# Designing a nanobody against a DUF86 protein

The target is a DUF86 domain-containing protein from Caldicellulosiruptor, possibly a single domain of it.

Target sequence: MVKRDVILSKISQLKEYIDFLKEIRNTPKEEYISNKFVYGSAERFLHLAIEAIFDICNHIISDLHLRKPENYKDIFKVLFENNIINKTQFEKFSKMAGFRNILVHDYAKINREMVYEIILNNLNDFEDFIDTISEYI

Starting nanobody: QVQLVESGGGLVQPGGSLRLSCAASGSISTMRAVGWYRQAPGEQRESVASMKWDGITNYADSVKGRFTISRDNAKNTVALQMNSLKPEDTAVYYCHALKIVDWAETDYWGQGTQVTVSS

This is the structural model for those sequences.
């Protein structure tokens, strides 16, 4: 049985990270690109938001006694196998895990404009995750 | 969706020059990399020249010193200046771009332009 209060607390934390990233949308592109406090914070909170998704998923997997995932992509495969997320979501969150690895391990491949575009265009994917997990628990 | 359209190919004598151009339908400043590949008949497609978002360039050994990649972010174009052309450079040349879309790297390819180096 999923520990609902624990998962809801982690969702609340994820929402805080997303709210911060949404505020960054109000920053004109030129200011974002040139201001290390803005783009540095954006990169950090984007990373934290993705980590919060992993943390939530791992708690669900543990609470339900599902098979232990081997890596970050496998986390979402376990959820998909157990009908917690659908195939489209599995593919999307697996891509997000791949992006997180680039952001953490290969920052030379990510420029500020790419992160800015993600903030403008892809924050809904976090809300989709929250909605799906909230319905499940 | 990014579209890439090449131009500037053709027939040239050995030792001649050509300039290839690639027009992108979207902003190239947000791309991780832009570049040129080529494919000769019966061969695998190979990287010729690339330029990362930070301006760092890489060239195939066979073209170093003869080819120069450049870009114009304002015009959303990528160019390949090809000097001292050899018969071995005969191939279809493809414009290529890498962009992160929906969290993942996506490859975009042009249709290709024929370069023929022959007397």
């Amino acid at each position: 049985m999923v520990k609902r209060d624990v998962i809801l607390s982690k969702i609340s934390q994820l929402k805080e990270y997303i709210d911060f990233l949404k505020e960054i949308r109000n920053t004109p592109k030129e200011e974002y690109i040139s201001n290390k406090f803005v783009y540095g914070s954006a990169e950090r909170f984007l990373h934290l938001a993705i980590e919060a998704i992993f943390d939530i998923c791992n708690h669900i997997i543990s609470d339900l006694h599902l098979r232990k995932p081997e890596n970050y992509k496998d986390i979402f495969k376990v959820l998909f196998e157990n009908n917690i997320i659908n195939k489209t979501q599995f593919e999307k969150f697996s891509k997000m895990a791949g992006f997180r690895n680039i952001l953490v391990h290969d920052y030379a491949k990510i420029n500020r404009e790419m992160v800015y575009e993600i903030i403008l265009n892809n924050l809904n994917d976090f809300e989709d995750f929250i909605d799906t997990i909230s319905e499940y628990i | 969706q990014v579209q890439l359209v090449e131009s500037g190919g053709g027939l040239v004598q050995p030792g001649g020059s050509l300039r290839l151009s690639c027009a992108a339908s979207g902003s190239i400043s947000t791309m991780r990399a832009v570049g040129w590949y080529r494919q000769a008949p019966g061969e695998q497609r190979e990287s010729v020249a690339s330029m990362k978002w930070d301006g760092i360039t890489n060239y195939a050994d066979s073209v170093k010193g003869r080819f120069t990649i450049s870009r114009d972010n304002a015009k959303n174009t990528v160019a390949l200046q090809m000097n001292s052309l050899k018969p071995e450079d005969t191939a279809v040349y493809y414009c290529h771009a890498l962009k992160i879309v929906d969290w993942a790297e996506t490859d975009y390819w042009g249709q290709g332009t024929q370069v023929t180096v022959s007397s």

The target's site is mostly helical, combining hydrophobic residues (Leu46, Met96, Phe99, Met114, Ile118, Phe126) with polar ones (Glu113, Glu117, Asn122, Asp125), beside a loop from Lys109 to Asn111.

All structures and outcomes here come from computation, not experiment. Numbering runs sequentially along each chain, with no antibody scheme. Each candidate mutates the parent, the best nanobody so far, and is compared with it.

## Candidate 1

What does Ser29Pro + Lys99Pro + Ala104Gly do? In CDR1, Ser29 hydrogen-bonds to target Glu113. In CDR3, Lys99 grazes target Glu117 and Ala104 rests against target Lys95.

Result: The modelled interface deteriorates sharply, with no reliable pose. Two prolines and a glycine may distort the binding loops.

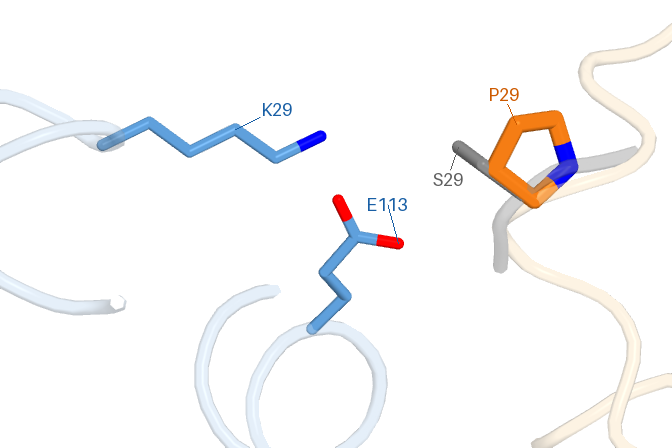
Ser29Pro overlaid on the parent's pose near target Lys29 and Glu113, with the old side chain gray, the new orange and target residues blue. Each close-up shows one of several predicted models, with close polar atoms joined by dashes; the text counts only contacts that most of the models share.

## Candidate 2

How does Thr30Pro + Ile100Leu + Ala104Leu fare? Thr30 touches target Glu117, Ile100 target Phe99 and Met114, and Ala104 target Lys95.

Result: It is predicted to bind worse. The nanobody shifts, and Leu100 meets target Met114 and Ile118. Losing the hydrogen bonds from binder Ser29 and Asp102 may explain the decline.

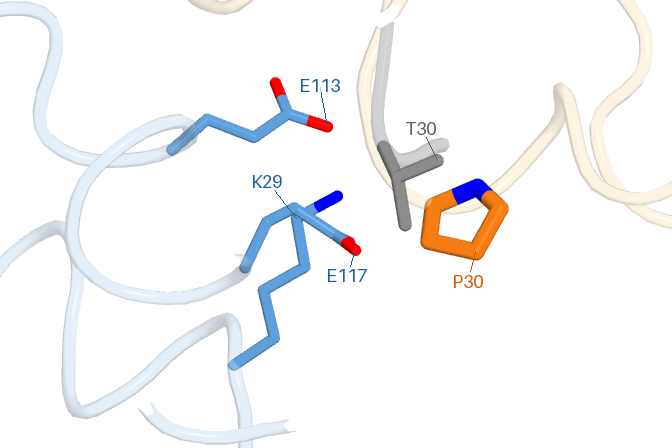
Thr30Pro near target Glu113 and Glu117, with the parent overlaid on the new pose.

## Candidate 3

What follows from Arg32Ile + Ala33Glu + Ile100Leu? Arg32 lies against target Met114, Ala33 has no lasting contact, and Ile100 touches target Phe99 and Met114.

Result: The modelled interface improves greatly, and all three mutations enter the parent. Ile32 packs against target Lys109 and Met114, Leu100 keeps Phe99, and Glu33 makes no lasting contact. Binder Ser29 gains a backbone hydrogen bond to target Asn111, and binder Glu105 a salt bridge to Lys109. Removing arginine's positive charge near that lysine may help, though no mutation is tested alone.

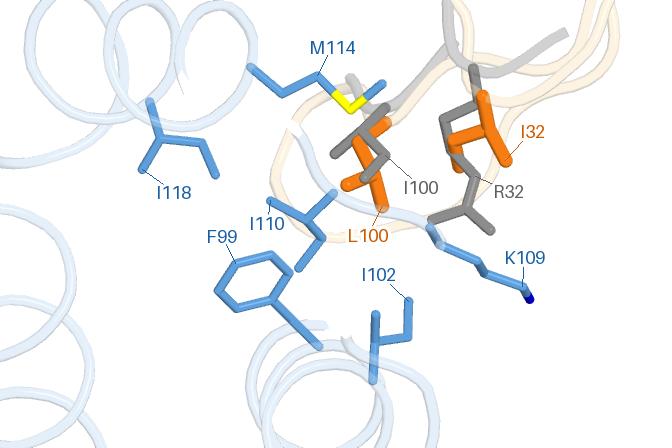
Ile100Leu and Arg32Ile with target Phe99, Lys109 and Met114.

## Candidate 4

What about Leu100Met + Asp102Thr + Ala104Leu? Leu100 touches target Phe99, Asp102 hydrogen-bonds to target Asn122, and Ala104 meets target Lys95.

Result: The candidate is far less likely to bind, by the model. No dependable pose emerges, so contacts cannot identify the cause.

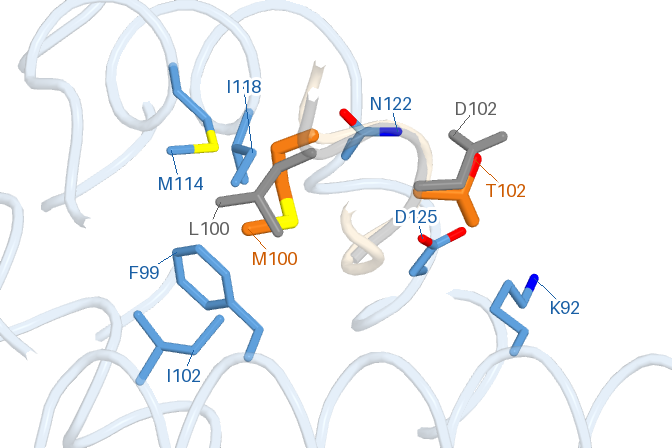
Leu100Met and Asp102Thr near target Phe99 and Asn122.

## Candidate 5

How does Ser29Gln + Leu100Lys + Glu105Leu compare? Ser29 hydrogen-bonds to target Asn111 and Glu113, Leu100 touches target Phe99, and Glu105 pairs with target Lys109.

Result: These mutations are expected to hurt badly. The pose moves, Gln29 loses contact, and Lys100 leaves target Phe99 and hydrogen-bonds to Asn122. Leu105 reaches target Asn111 and Met114, which probably cannot make up for the lost polar bonds.

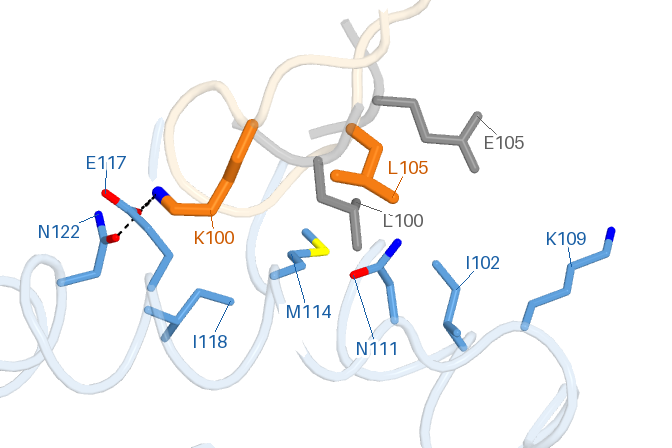
Leu100Lys and Glu105Leu with target Lys109, Met114 and Asn122.

## Candidate 6

What happens with Ser29Thr + Thr30Arg + Leu100Ile? Ser29 bonds to target Asn111 and Glu113, Thr30 to target Glu117, and Leu100 touches target Phe99.

Result: The set is predicted to destabilize the complex severely. Arg30 forms a salt bridge with target Glu117, but the nanobody shifts, Thr29 turns to target Lys29, and Ile100 leaves Phe99. Accommodating the long arginine may displace the loops.

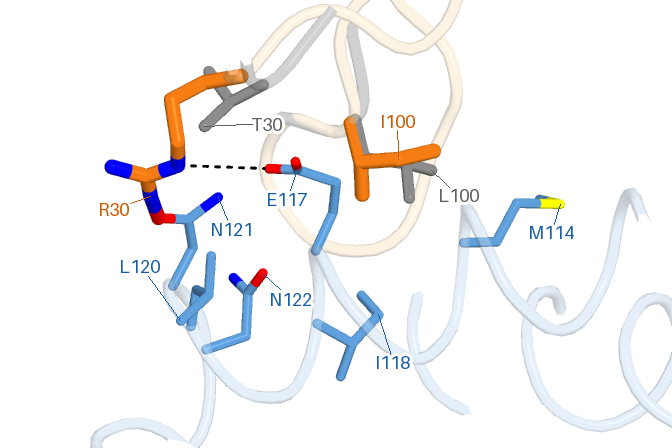
Thr30Arg and Leu100Ile near target Glu117 and Asn121, with the parent overlaid on the new pose.

## Candidate 7

What is the effect of Ile32Val + Lys99Asn + Asp102Thr? Ile32 touches target Lys109 and Met114, Lys99 now forms a salt bridge with target Glu117, and Asp102 bonds to target Asn122.

Result: Predicted binding is much worse, and the pose is uncertain. Removing two charged groups with polar partners is a plausible cause.

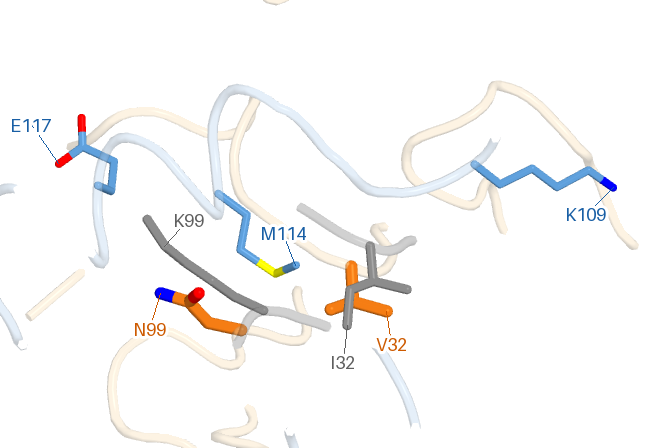
Ile32Val and Lys99Asn near target Lys109, Met114 and Glu117.

## Candidate 8

Where does Thr30Phe + Asp102His + Ala104Arg lead? Thr30 sits against target Glu113 and Glu117, Asp102 bonds to target Asn122, and Ala104 touches target Lys95.

Result: The modelled interface deteriorates greatly, without a trustworthy pose. Phenylalanine may fit poorly between glutamates, and arginine may repel target Lys95.

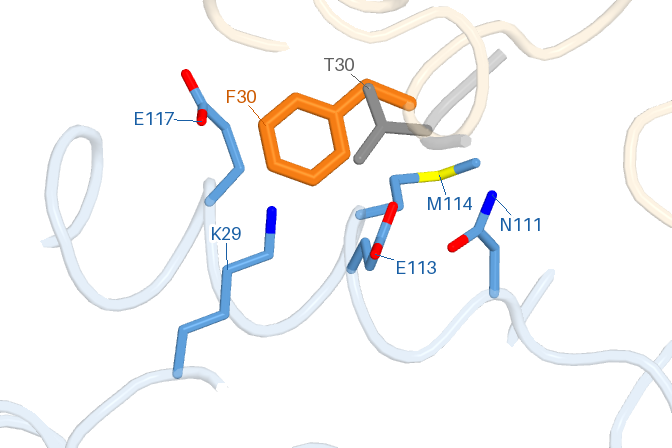
Thr30Phe near target Glu113 and Glu117.

## Candidate 9

How does Ser29Ile + Trp53Tyr + Leu100Lys perform? Ser29 bonds to target Asn111 and Glu113, and Leu100 touches target Phe99. Trp53, in CDR2, covers target Lys109 to Asn111 and Met114, hydrogen-bonding to the backbone of Ala108 and Lys109.

Result: By the model, binding becomes far less likely. In a shifted pose, Ile29 loses contact, Tyr53 moves to target Lys29 and Glu113, and Lys100 again leaves Phe99. Binder Asp54 approaches target Glu113, probably adding repulsion.

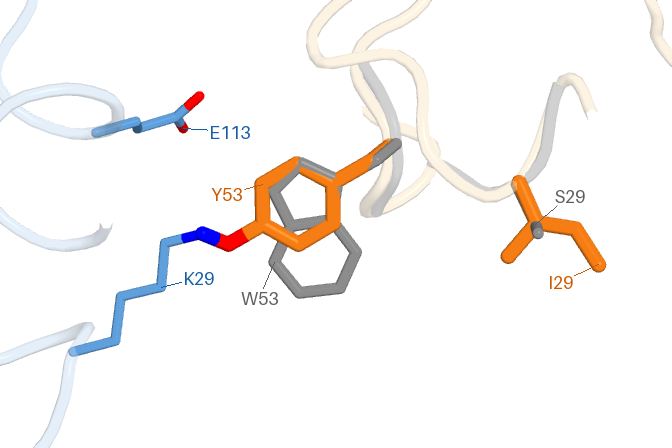
Trp53Tyr and Ser29Ile near target Lys29 and Glu113, with the parent overlaid on the new pose.

## Candidate 10

What does Thr30Asn + Ile32Asp + Lys99Tyr bring? Thr30 bonds to target Glu117, Ile32 touches target Lys109 and Met114, and Lys99 pairs with Glu117.

Result: It is predicted to bind much worse. Asn30 hydrogen-bonds to target Lys29, Glu113 and Glu117, but Asp32 only brushes Asn111 and Tyr99 loses contact. The missing salt bridge probably contributes.

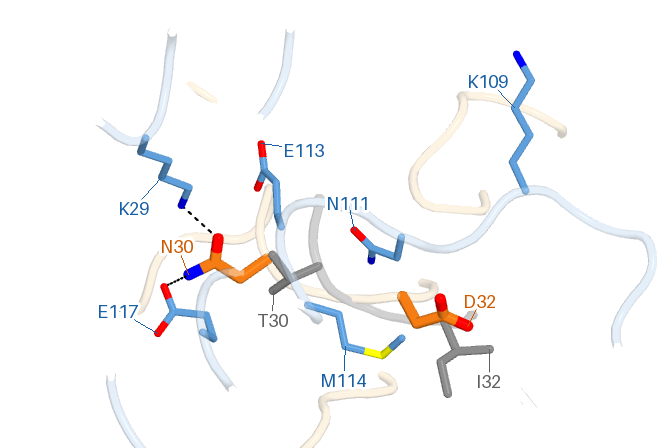
Thr30Asn and Ile32Asp with target Asn111, Glu113 and Glu117.

## Candidate 11

What comes of Met31Val + Lys99Gln + Asp102Ser? Met31 grazes target Met114, Lys99 pairs with target Glu117, and Asp102 bonds to target Asn122.

Result: The changes are expected to hurt substantially. Val31 and Gln99 hold no contact, Ser102 only skims target Lys95 and Asn122, and binder Ser29 loses both hydrogen bonds. Neutral polar side chains appear to be poor substitutes for these charged ones.

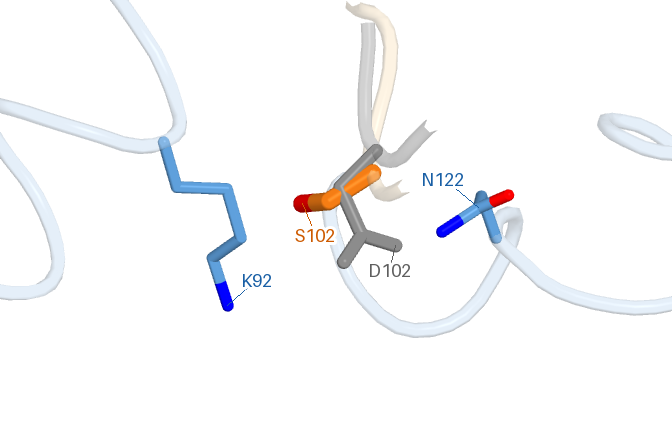
Asp102Ser near target Lys92 and Asn122.

## Candidate 12

How does Ser29Gln + Lys99Tyr + Leu100Pro turn out? Ser29 bonds to target Asn111 and Glu113, Lys99 pairs with target Glu117, and Leu100 touches target Phe99.

Result: Strong destabilization of the complex is predicted. The nanobody moves, Gln29 makes a backbone bond to target Lys29, Tyr99 has no partner, and Pro100 meets Glu117. Giving up three anchors together is the likely cost.

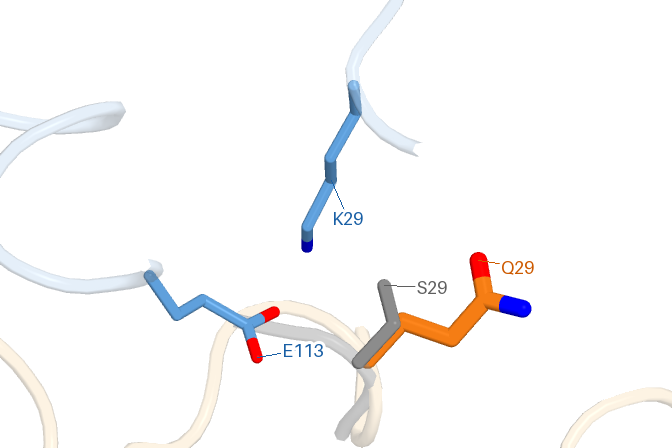
Ser29Gln near target Lys29 and Glu113, with the parent overlaid on the new pose.

## Candidate 13

What about Ser29Gly + Thr30Asn + Leu100Arg? Ser29 bonds to target Asn111 and Glu113, Thr30 to target Glu117, and Leu100 touches target Phe99.

Result: The modelled interface deteriorates. Gly29 keeps the backbone bond to target Asn111, Asn30 bonds to Glu113 and Glu117, and Arg100 lies against Phe99 and Met114. Losing serine's hydroxyl or placing a charge on hydrophobic surface could be responsible.

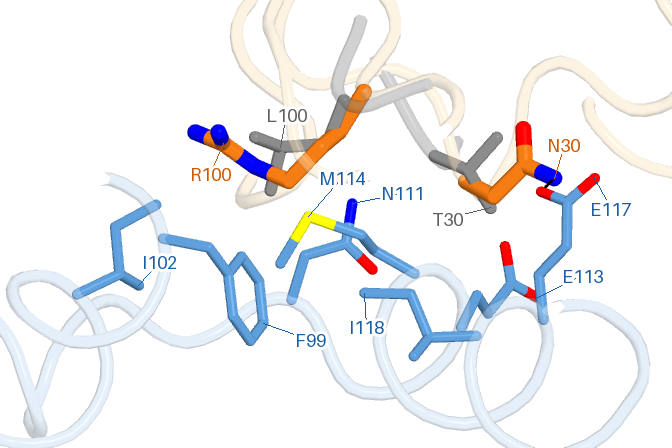
Thr30Asn and Leu100Arg with target Phe99, Glu113, Met114 and Glu117.

## Candidate 14

What does Trp53Leu + Trp103Ile + Glu105Tyr do? Trp53 covers the target's loop, and Glu105 pairs with target Lys109. Trp103 nestles among target Leu46, Lys95, Met96, Phe99, Ile118, Asn122 and Phe126, hydrogen-bonding to Asp125.

Result: The model makes binding far less likely and finds no reliable pose. Isoleucine probably underfills this pocket, and its side chain cannot hydrogen-bond.

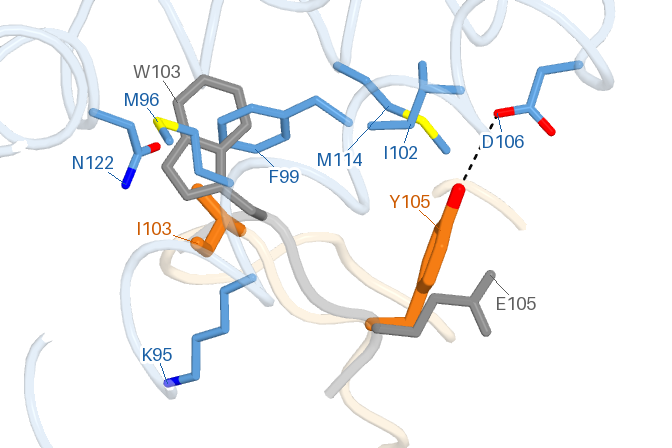
Trp103Ile and Glu105Tyr near target Met96, Phe99 and Ile102.

## Candidate 15

How does Trp53Gly + Leu100Trp + Trp103Ile fare? Trp53 lies on the target's loop, Leu100 touches target Phe99, and Trp103 occupies the pocket.

Result: Predicted binding is far worse, with no convincing pose. A tryptophan at 100 apparently cannot compensate for the two removed.

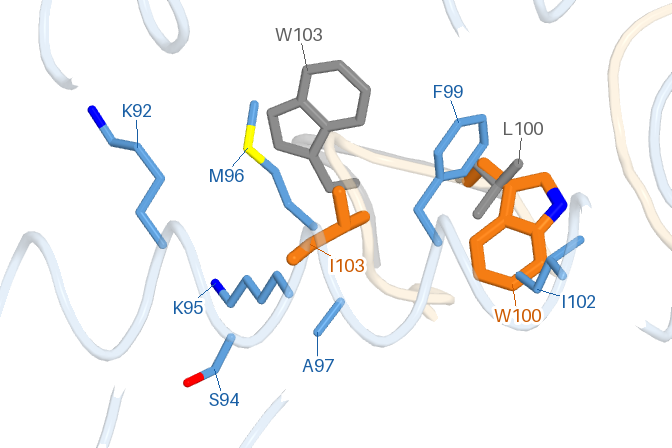
Trp103Ile and Leu100Trp overlaid on the parent's pose near target Lys95, Met96 and Phe99.

## Candidate 16

What follows from Thr30Ser + Ile32Gln + Leu100Ile? Thr30 sits against target Glu113 and bonds to Glu117, Ile32 touches target Lys109 and Met114, and Leu100 touches target Phe99.

Result: The candidate is predicted to bind better and becomes the parent. Ser30 keeps threonine's contacts, while Ile100 touches target Phe99 and Met114. The Gln32 side chain and the backbones of binder Ser30 and Met31 hydrogen-bond to target Asn111. This network may outweigh binder Trp53 losing its bonds to the target's backbone, though individual contributions are unresolved.

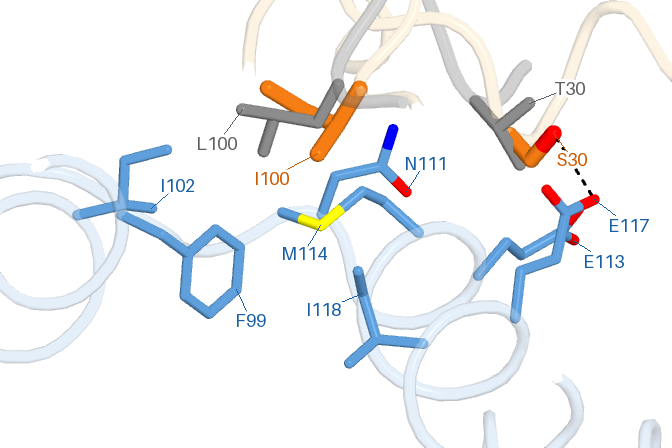
Thr30Ser and Leu100Ile with target Phe99, Asn111, Met114 and Glu117.

## What this target wants

Candidate 16 is the best overall, with a confidently modelled interface and far better predicted binding than the start. Its net changes are Thr30Ser + Arg32Gln + Ala33Glu.

Final nanobody: QVQLVESGGGLVQPGGSLRLSCAASGSISSMQEVGWYRQAPGEQRESVASMKWDGITNYADSVKGRFTISRDNAKNTVALQMNSLKPEDTAVYYCHALKIVDWAETDYWGQGTQVTVSS

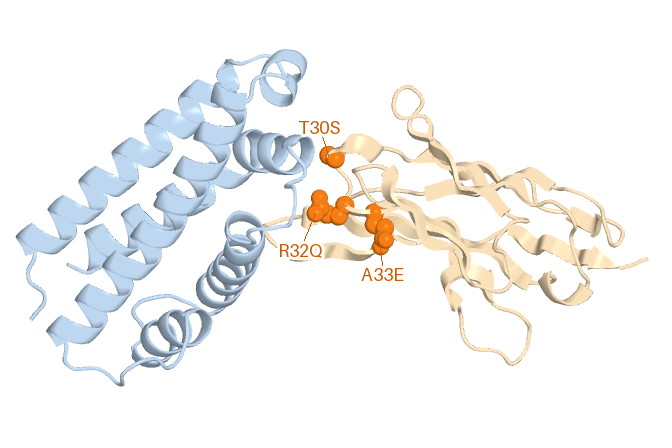
The final complex, with the target pale blue, the nanobody pale orange and side chains that differ from the start as orange spheres.

Because mutations come in groups, preferences at single positions are inferences. In CDR3, the predictions favor Trp103 in the hydrophobic pocket, bonded to target Asp125, and isoleucine or leucine at 100 against target Phe99. Flanking these, they favor Lys99 for target Glu117, Asp102 for target Asn122, a small Ala104 and an acidic Glu105.

In CDR1, they favor small hydroxyl side chains at 29 and 30, facing target Glu113 and Glu117. Position 32 can take isoleucine for packing or glutamine for bonding to target Asn111. In CDR2, they favor Trp53 against the target's loop.

The predictions argue against replacing either interface tryptophan, Ser29, Lys99 or Asp102, and against loop prolines, bulky residues at 30 or 104, and positive charge at 100.